The starting design is a nanobody (VHH) modelled against a mostly helical surface of YxiS, a protein from Bacillota. All structures and binding effects described here are computed, not measured.

Target sequence: MNDKDKIIIDNYQQNEKMMILVFAQWCVNNDLDPLEVYYKAYPHQQQNKVLEEMTEQTVAKEEADFIATETVLQALQLFGNDDLAFTVQEEAENFIKRSHK

Starting design: QVQLQESGGGLVQPGGSLRLSCAASGDILRFITEGWYRQAPGHQRELVAVKVLGRISLYTESVKGRFTISRDNARKMVYLQMNSLKPEDTAVYYCNALVVIEEDGEEVLQFYWGQGTQVTVSS

Predicted structure:
Amino acid sequence: MNDKDKIIIDNYQQNEKMMILVFAQWCVNNDLDPLEVYYKAYPHQQQNKVLEEMTEQTVAKEEADFIATETVLQALQLFGNDDLAFTVQEEAENFIKRSHK
Amino acid sequence: QVQLQESGGGLVQPGGSLRLSCAASGDILRFITEGWYRQAPGHQRELVAVKVLGRISLYTESVKGRFTISRDNARKMVYLQMNSLKPEDTAVYYCNALVVIEEDGEEVLQFYWGQGTQVTVSS
């Protein structure tokens, strides 16, 4: 991470929206509810308004560009959201199990 | 190598308009975010406008209704149309993108910044 990337992290309010939107669209693309996945990572958190707003801005997976799981993991880690990244990894592993059945 | 290059800055009177352009070059697989930040003397750099996943535009509150971010996919250009400019919009404006590139056979997520372009709004 270079010095310019640190500036982006320091503006994290807007970075939170960007990160959550990328996460939420990945969920929709994989037939997951972004709220359900998010609260799996944060089971004690109540009413995340940013999550709700960003989820409303997602599009159907048929209209969205592909988002690789690795891209979402890297984005979440870059914005400092390692707990959500771990949950995304678990959900991705579950896709593999379901697709083989 | 990915490079971002801004243009379109300058001196303008209050109420005027400018269009900033950002040209991206290099082997970019896809854009995750692309947008504009600005920094006035003595202030932190702040997000002005960003397109997320090529679809959703987010703006800082002070520019909503006055600034519009857009993309020309054919020319690989991102624009910031700035209308109704005010002295408080005076800053260096930086193009920024979060992109997927290929590095050693792997897809890697990376930030890139332009060098900045000065916008000065004064009577």

Numbering runs sequentially along each chain, not by an antibody scheme. In CDR2, binder V50, V52, L53, I56 and L58 cover a patch formed by target M18, L21, V22, Q25, Q57 and I67. CDR1 places I32 against target T71. In CDR3, E107 and L109 make backbone hydrogen bonds to target Q74, and F111 rests on target D5, I8, L78 and F79. Framework residues R45, L47 and W113 meet the target's N-terminal region. Each mutant is built on, and compared with, the current lead, initially this design.

## Mutant 1: V100I

Binder V100, in CDR3, only grazes target T71. With isoleucine here, the design ranks lower and the swap is dropped. I100 does pack against target T71, so the added contact brings no predicted benefit; the larger side chain may fit the loop less comfortably.

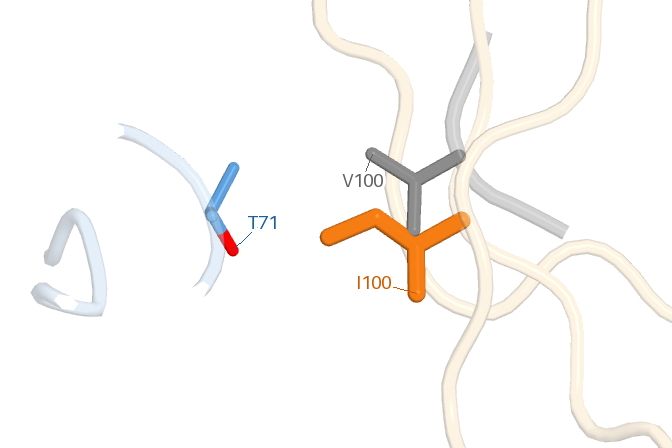
V100I beside target T71, with the old side chain in gray, the new one in orange and the target in blue. Dashes in these pictures mark polar contacts in a single prediction; the discussion ignores those that don't recur across predictions.

## Mutant 2: V52I+E107V

Binder V52 sits on target M18 and L21, while E107 bonds through its backbone to target Q74. The pair is strongly disfavored by the calculation, and no reliable binding mode emerges. Isoleucine may crowd the hydrophobic patch, or valine may disturb CDR3, but the two effects cannot be separated.

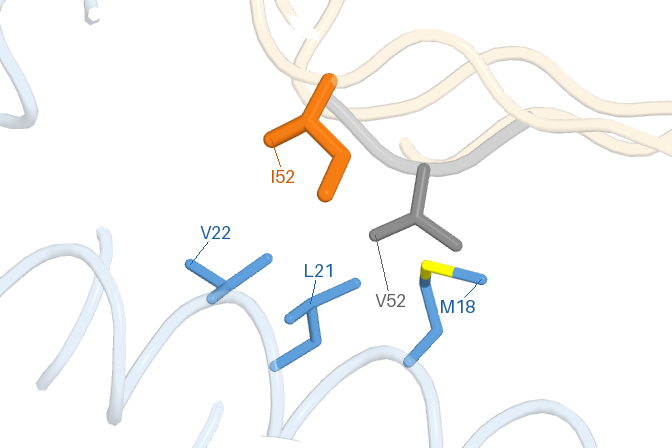
V52I with target M18, L21 and V22.

## Mutant 3: E107D

This swap shortens the acidic CDR3 residue whose backbone bonds to target Q74. Predicted affinity is essentially unchanged, and the current lead stays. D107 keeps the bond, as suits an interaction made by the main chain. Binder R55 also gains a hydrogen bond to the backbone of target E63, without evident benefit.

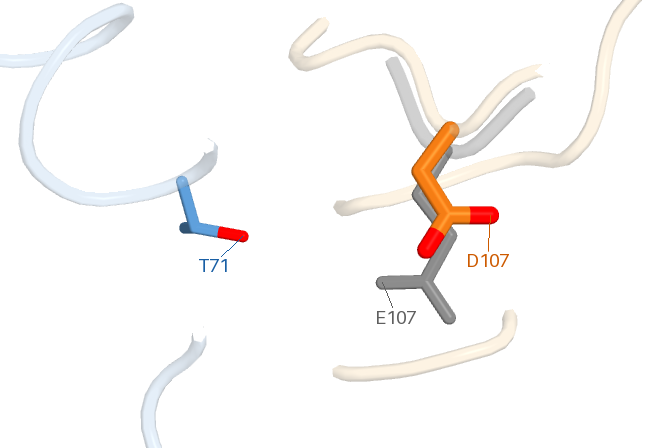
E107D with target T71.

## Mutant 4: E107Q+L109F

Both CDR3 residues make backbone hydrogen bonds to target Q74, and L109 also lies against target Q74 and A75. The mutant is a much poorer predicted binder and cannot be placed with confidence. A rigid aromatic ring may be too bulky for this helical surface, although E107Q could also contribute.

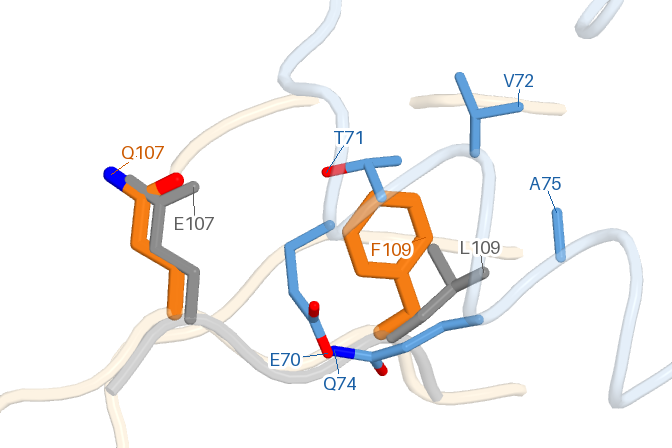
E107Q+L109F laid onto the earlier design's pose, with target E70, T71, V72, Q74 and A75.

## Mutant 5: G54S+R55K

In CDR2, G54 has no steady contact with the target, and R55 leans on target V59. The predicted effect is positive, making this mutant the current lead. S54 brushes target D65, K55 lightly touches target E63 and D65, and binder L58 gains packing against target L21 and M54. Serine may restrict the loop's flexibility, and lysine keeps a positive charge near an acidic target loop, but neither swap is tested alone.

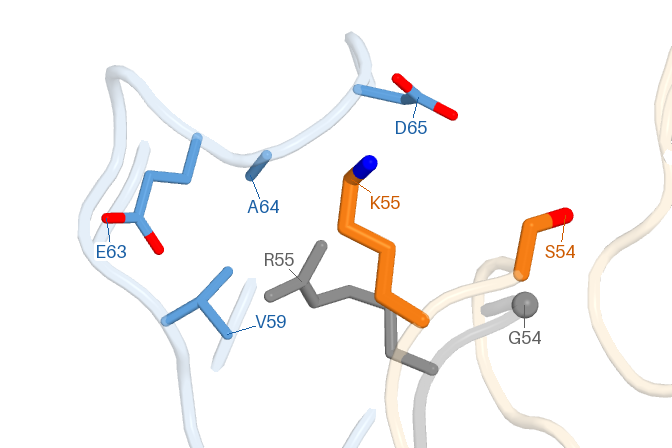
G54S+R55K with target V59, E63, A64 and D65.

## Mutant 6: I32V+I56V

Binder I32 contacts target T71, and I56 lies across target L21, Q57 and V59. Shortening both lowers predicted affinity, so the isoleucines stay. V32 only skims target V22 and T71, and V56 no longer reaches target V59. Elsewhere, binder F111 trades target F79 for D5, and binder Y37 meets target I8. Looser packing at either shortened side chain is a plausible cause.

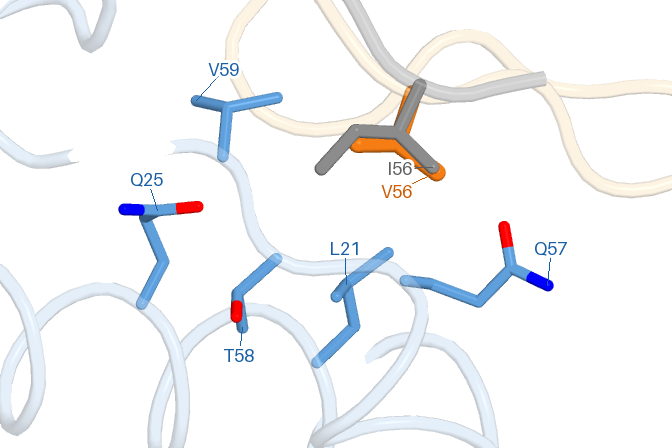
I56V with target L21, Q25, Q57, T58 and V59.

## Mutant 7: R30Q

Binder R30, in CDR1, makes only glancing contact with target T71. The mutant ranks higher and becomes the current lead. Q30 forms a hydrogen bond to the backbone of target F66. Because the swap is made alone, the gain belongs to it, probably because the shorter, neutral amide is well placed to fasten CDR1 to this target loop.

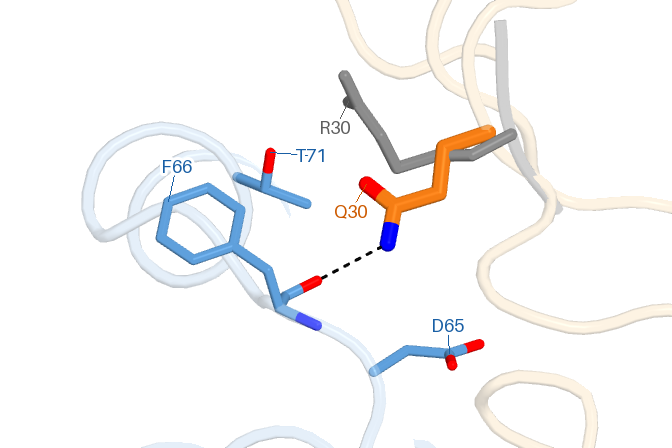
R30Q with target D65, F66 and T71.

## Mutant 8: T33P+Y112H

T33 in CDR1 rests on target M18, and Y112 in CDR3 just reaches target K4. The predicted effect is strongly negative. P33 still contacts target M18, but H112 has no lasting partner. Binder L53 and S54 gain contacts with target D65, including hydrogen bonds from S54, while binder L58 leaves target K17. These changes do not readily explain so large a drop. Proline, which lacks a backbone NH, may strain the end of CDR1.

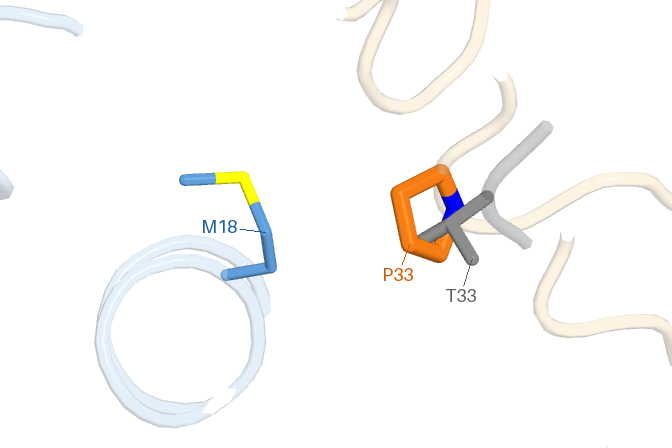
T33P with target M18.

## Mutant 9: T33I+K55R+F111D

Binder T33 touches target M18, K55 now lies against target E63, and F111 covers target I8 and F79. The triple mutant is a better predicted binder and is carried forward as the current lead.

I33 spans target M18 and F79, the restored R55 returns to target V59, and D111 makes no steady contact. The pose shifts, bringing framework H43 and E46 onto target I7 and framework Q44 onto target I8. Binder L58 loses target M54, and binder E107 loses its bond to target Q74. Isoleucine suits its two nonpolar partners and may compensate for the lost ring, whose removal could let the framework approach. No single swap can be credited.

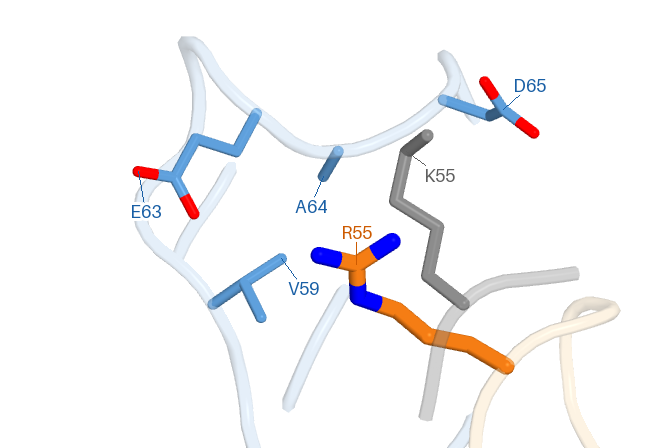
K55R with target V59, E63, A64 and D65.

## Mutant 10: Q110R

Binder Q110, in CDR3, has no stable partner on the target. The mutant ranks about level with the current lead and is not adopted. R110 also stays clear of the target, which probably explains why the added charge matters little.

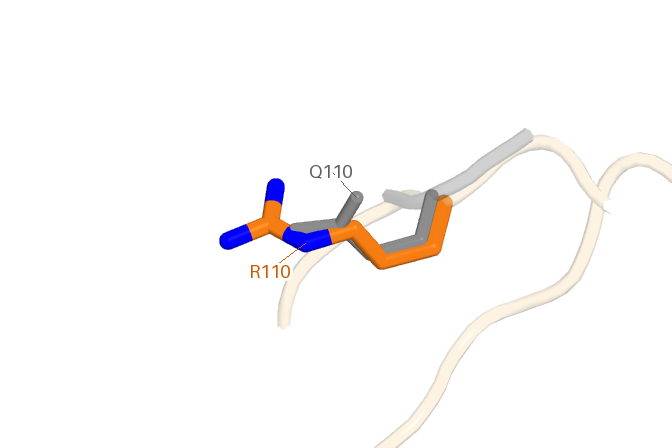
Q110R, with no target residue close enough to be drawn.

## Mutant 11: Q30V+V100N

Binder Q30 bonds to the backbone of target F66, and V100 sits at the edge of target T71. Predicted affinity is far lower. V30 cannot make a side-chain hydrogen bond and loses contact, and binder V52 comes off target M18. N100 packs against and hydrogen-bonds to target T71. The losses may outweigh that new bond, or asparagine may itself be unfavorable here.

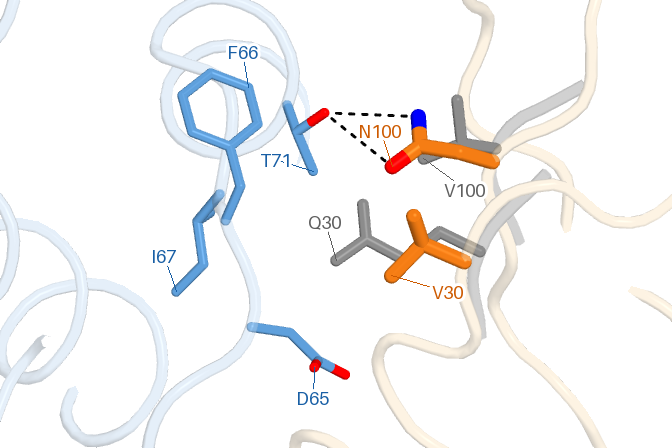
Q30V+V100N with target D65, F66, I67 and T71.

## Mutant 12: Y59F

Binder Y59, in CDR2, makes a backbone hydrogen bond to target Q14. The predicted effect of removing its hydroxyl is neutral, and tyrosine is retained. F59 makes the same bond, suggesting that the hydroxyl is dispensable. Binder E46 also comes near the like-charged target D10, with no apparent net cost.

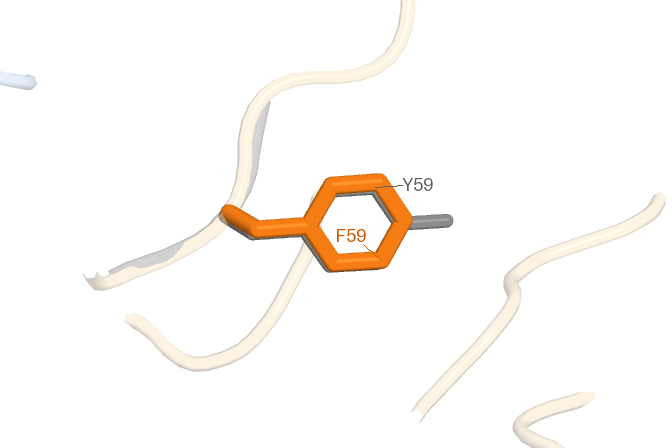
Y59F, with no target residue near enough to be shown.

## Mutant 13: Q30E+I33T

In CDR1, Q30 holds the backbone of target F66, and I33 bridges target M18 and F79. This mutant ranks far lower. E30 merely brushes target F66 and I67, and T33 keeps target M18 but not F79. Binder I32 and L58 also lose target V22 and L21, respectively. Unlike glutamine, charged glutamate cannot donate a hydrogen bond, and it may be repelled by the acidic target loop. Threonine offers less nonpolar surface than isoleucine, so both swaps could contribute.

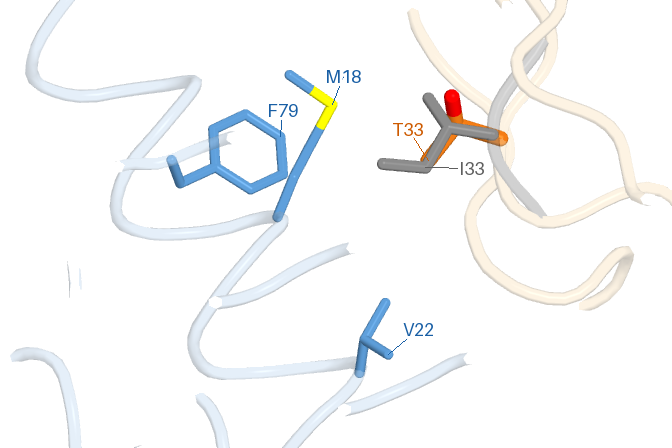
I33T with target M18, V22 and F79.

## Mutant 14: I56K+Y59R

Binder I56 packs against target L21 and Q57, and the Y59 backbone bonds to target Q14. The calculation strongly disfavors the pair. The nanobody adopts a different pose, in which neither new residue keeps a steady contact. A charged lysine is probably ill suited to the hydrophobic surface around target L21, though arginine may share the responsibility.

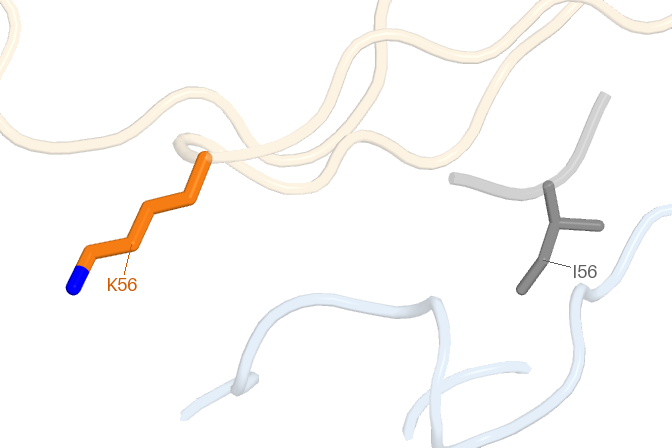
I56K, with the old binder laid onto the new pose and no target residue close enough to be drawn.

## Mutant 15: R55G+L98V+V100A

Binder R55 rests on target V59; in CDR3, L98 contacts target L78 and V100 grazes target T71. Trimming all three gives a much poorer predicted binder, with no dependable pose. Lost packing in two loops, perhaps with extra flexibility from glycine, is a likely explanation.

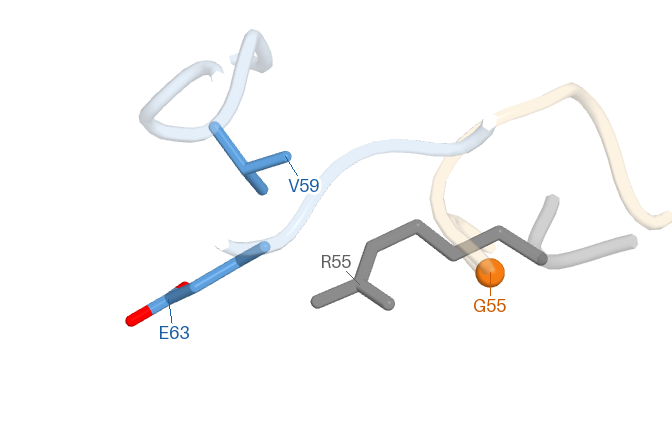
R55G with target V59 and E63.

## Mutant 16: V108T

Binder V108, in CDR3, touches target Q74 only lightly. The swap is neither favored nor disfavored to any clear degree, and valine stays. T108 has a similar shape and makes the same light contact, suggesting that this peripheral site tolerates a hydroxyl.

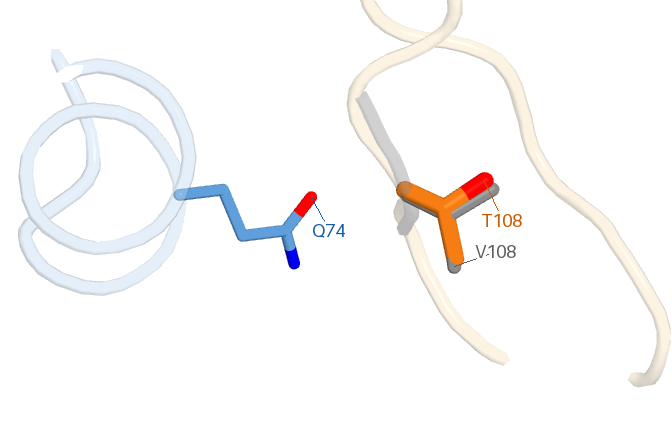
V108T with target Q74.

## Mutant 17: L53M

Binder L53, in CDR2, nestles among target V22, Q25 and I67. Predicted affinity is lower with methionine. M53 keeps these partners and adds target L21, but binder V52 loses target M18, and binder L47 loses a backbone bond to target N11. Target V22 passes from binder I32 to I33, and binder E46 nears the like-charged target D10. The longer side chain appears to gain its contact at the expense of the surrounding fit.

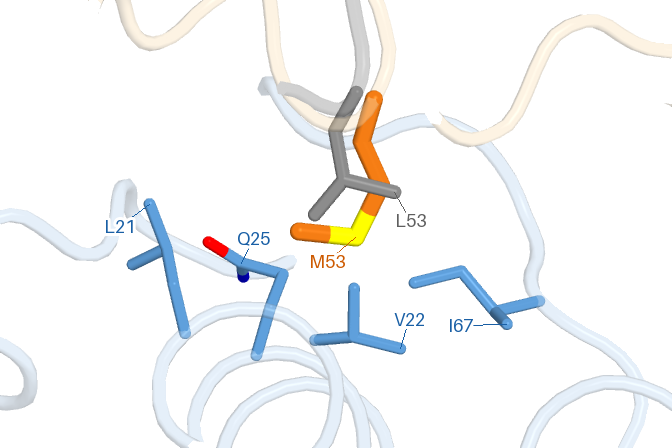
L53M with target L21, V22, Q25 and I67.

## Mutant 18: I56P+L109R

Binder I56 lies on target L21 and Q57, while L109 covers target Q74 and A75 and makes a backbone bond to the former. The mutant ranks far below the current lead, and its position on the target is uncertain. Proline may distort CDR2, and arginine puts a charge where leucine provided nonpolar packing; either could account for the result.

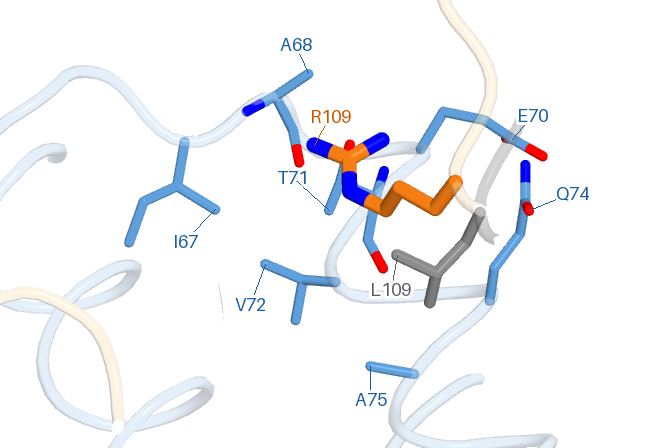
L109R laid onto the earlier design's pose, with target residues including E70, T71, Q74 and A75.

## Mutant 19: V52Y+R55N

Binder V52 contacts target M18 and L21, and R55 contacts target V59. The predicted effect is large and negative, and no convincing complex forms in the model. Tyrosine is probably too large for the space valine fills, consistent with the mutant containing V52I, although neither swap at this position is tested alone.

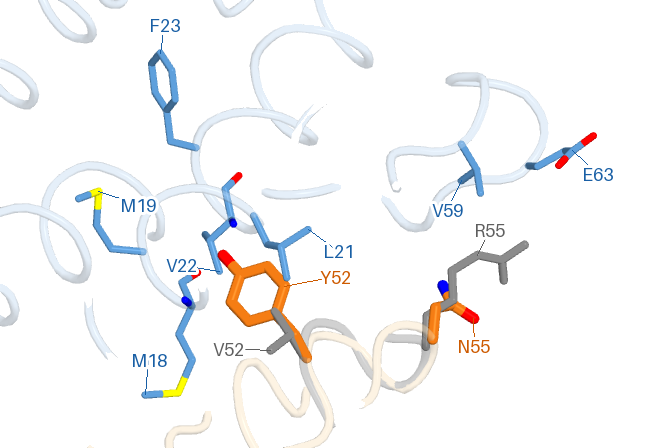
V52Y+R55N laid onto the earlier design's pose, with target residues including M18, L21, V22, V59 and E63.

## Final design and target preferences

The best design is mutant 9, which carries R30Q+T33I+G54S+F111D relative to the start, position 55 having returned to arginine. It is a far better predicted binder than the starting design, and its interface is modelled with confidence.

Final design: QVQLQESGGGLVQPGGSLRLSCAASGDILQFIIEGWYRQAPGHQRELVAVKVLSRISLYTESVKGRFTISRDNARKMVYLQMNSLKPEDTAVYYCNALVVIEEDGEEVLQDYWGQGTQVTVSS

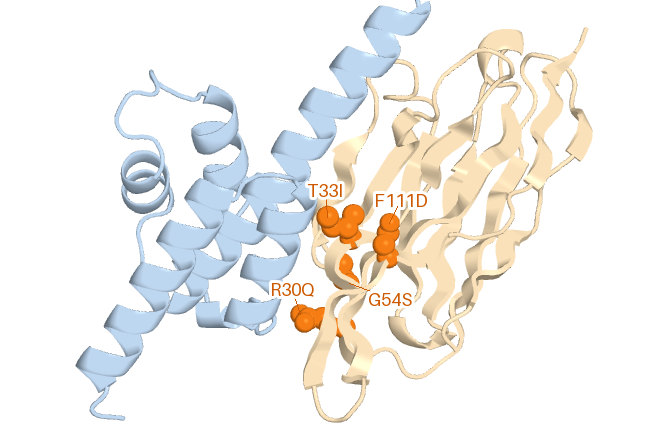
The final complex, with the target in pale blue, the binder in pale orange and side chains that differ from the start as orange spheres.

The predictions favor closely fitted aliphatic side chains over target M18, L21 and V22. Binder I32, I33, L47, V50, V52, L53, I56 and L58 supply this cover, with I33 also reaching target F79. In CDR3, leucines at 98 and 109 suit target L78 and the Q74–A75 surface, respectively.

Around this core, the predictions favor glutamine at binder position 30, bonded to the backbone of target F66; this is the only gain traced to a single swap. Serine at 54 and a long basic residue at 55 are compatible with the target's acidic loop. Backbone hydrogen bonds tie binder G42 to target K4, R45 and L47 to target N11, Y59 to target Q14 and L109 to target Q74. The framework also packs against target I7 and I8, and this pose needs no aromatic ring at binder position 111.

The changes to avoid are those that enlarge or trim the fitted hydrophobic residues, put charge or proline among them, or remove the amide at position 30, though much of this evidence comes from combined swaps. The single swaps tried at binder positions 59, 107, 108 and 110 are tolerated but bring no predicted gain. As V100I and L53M show, an added contact can accompany lower predicted affinity, so a side chain is best judged by how it fits the whole interface.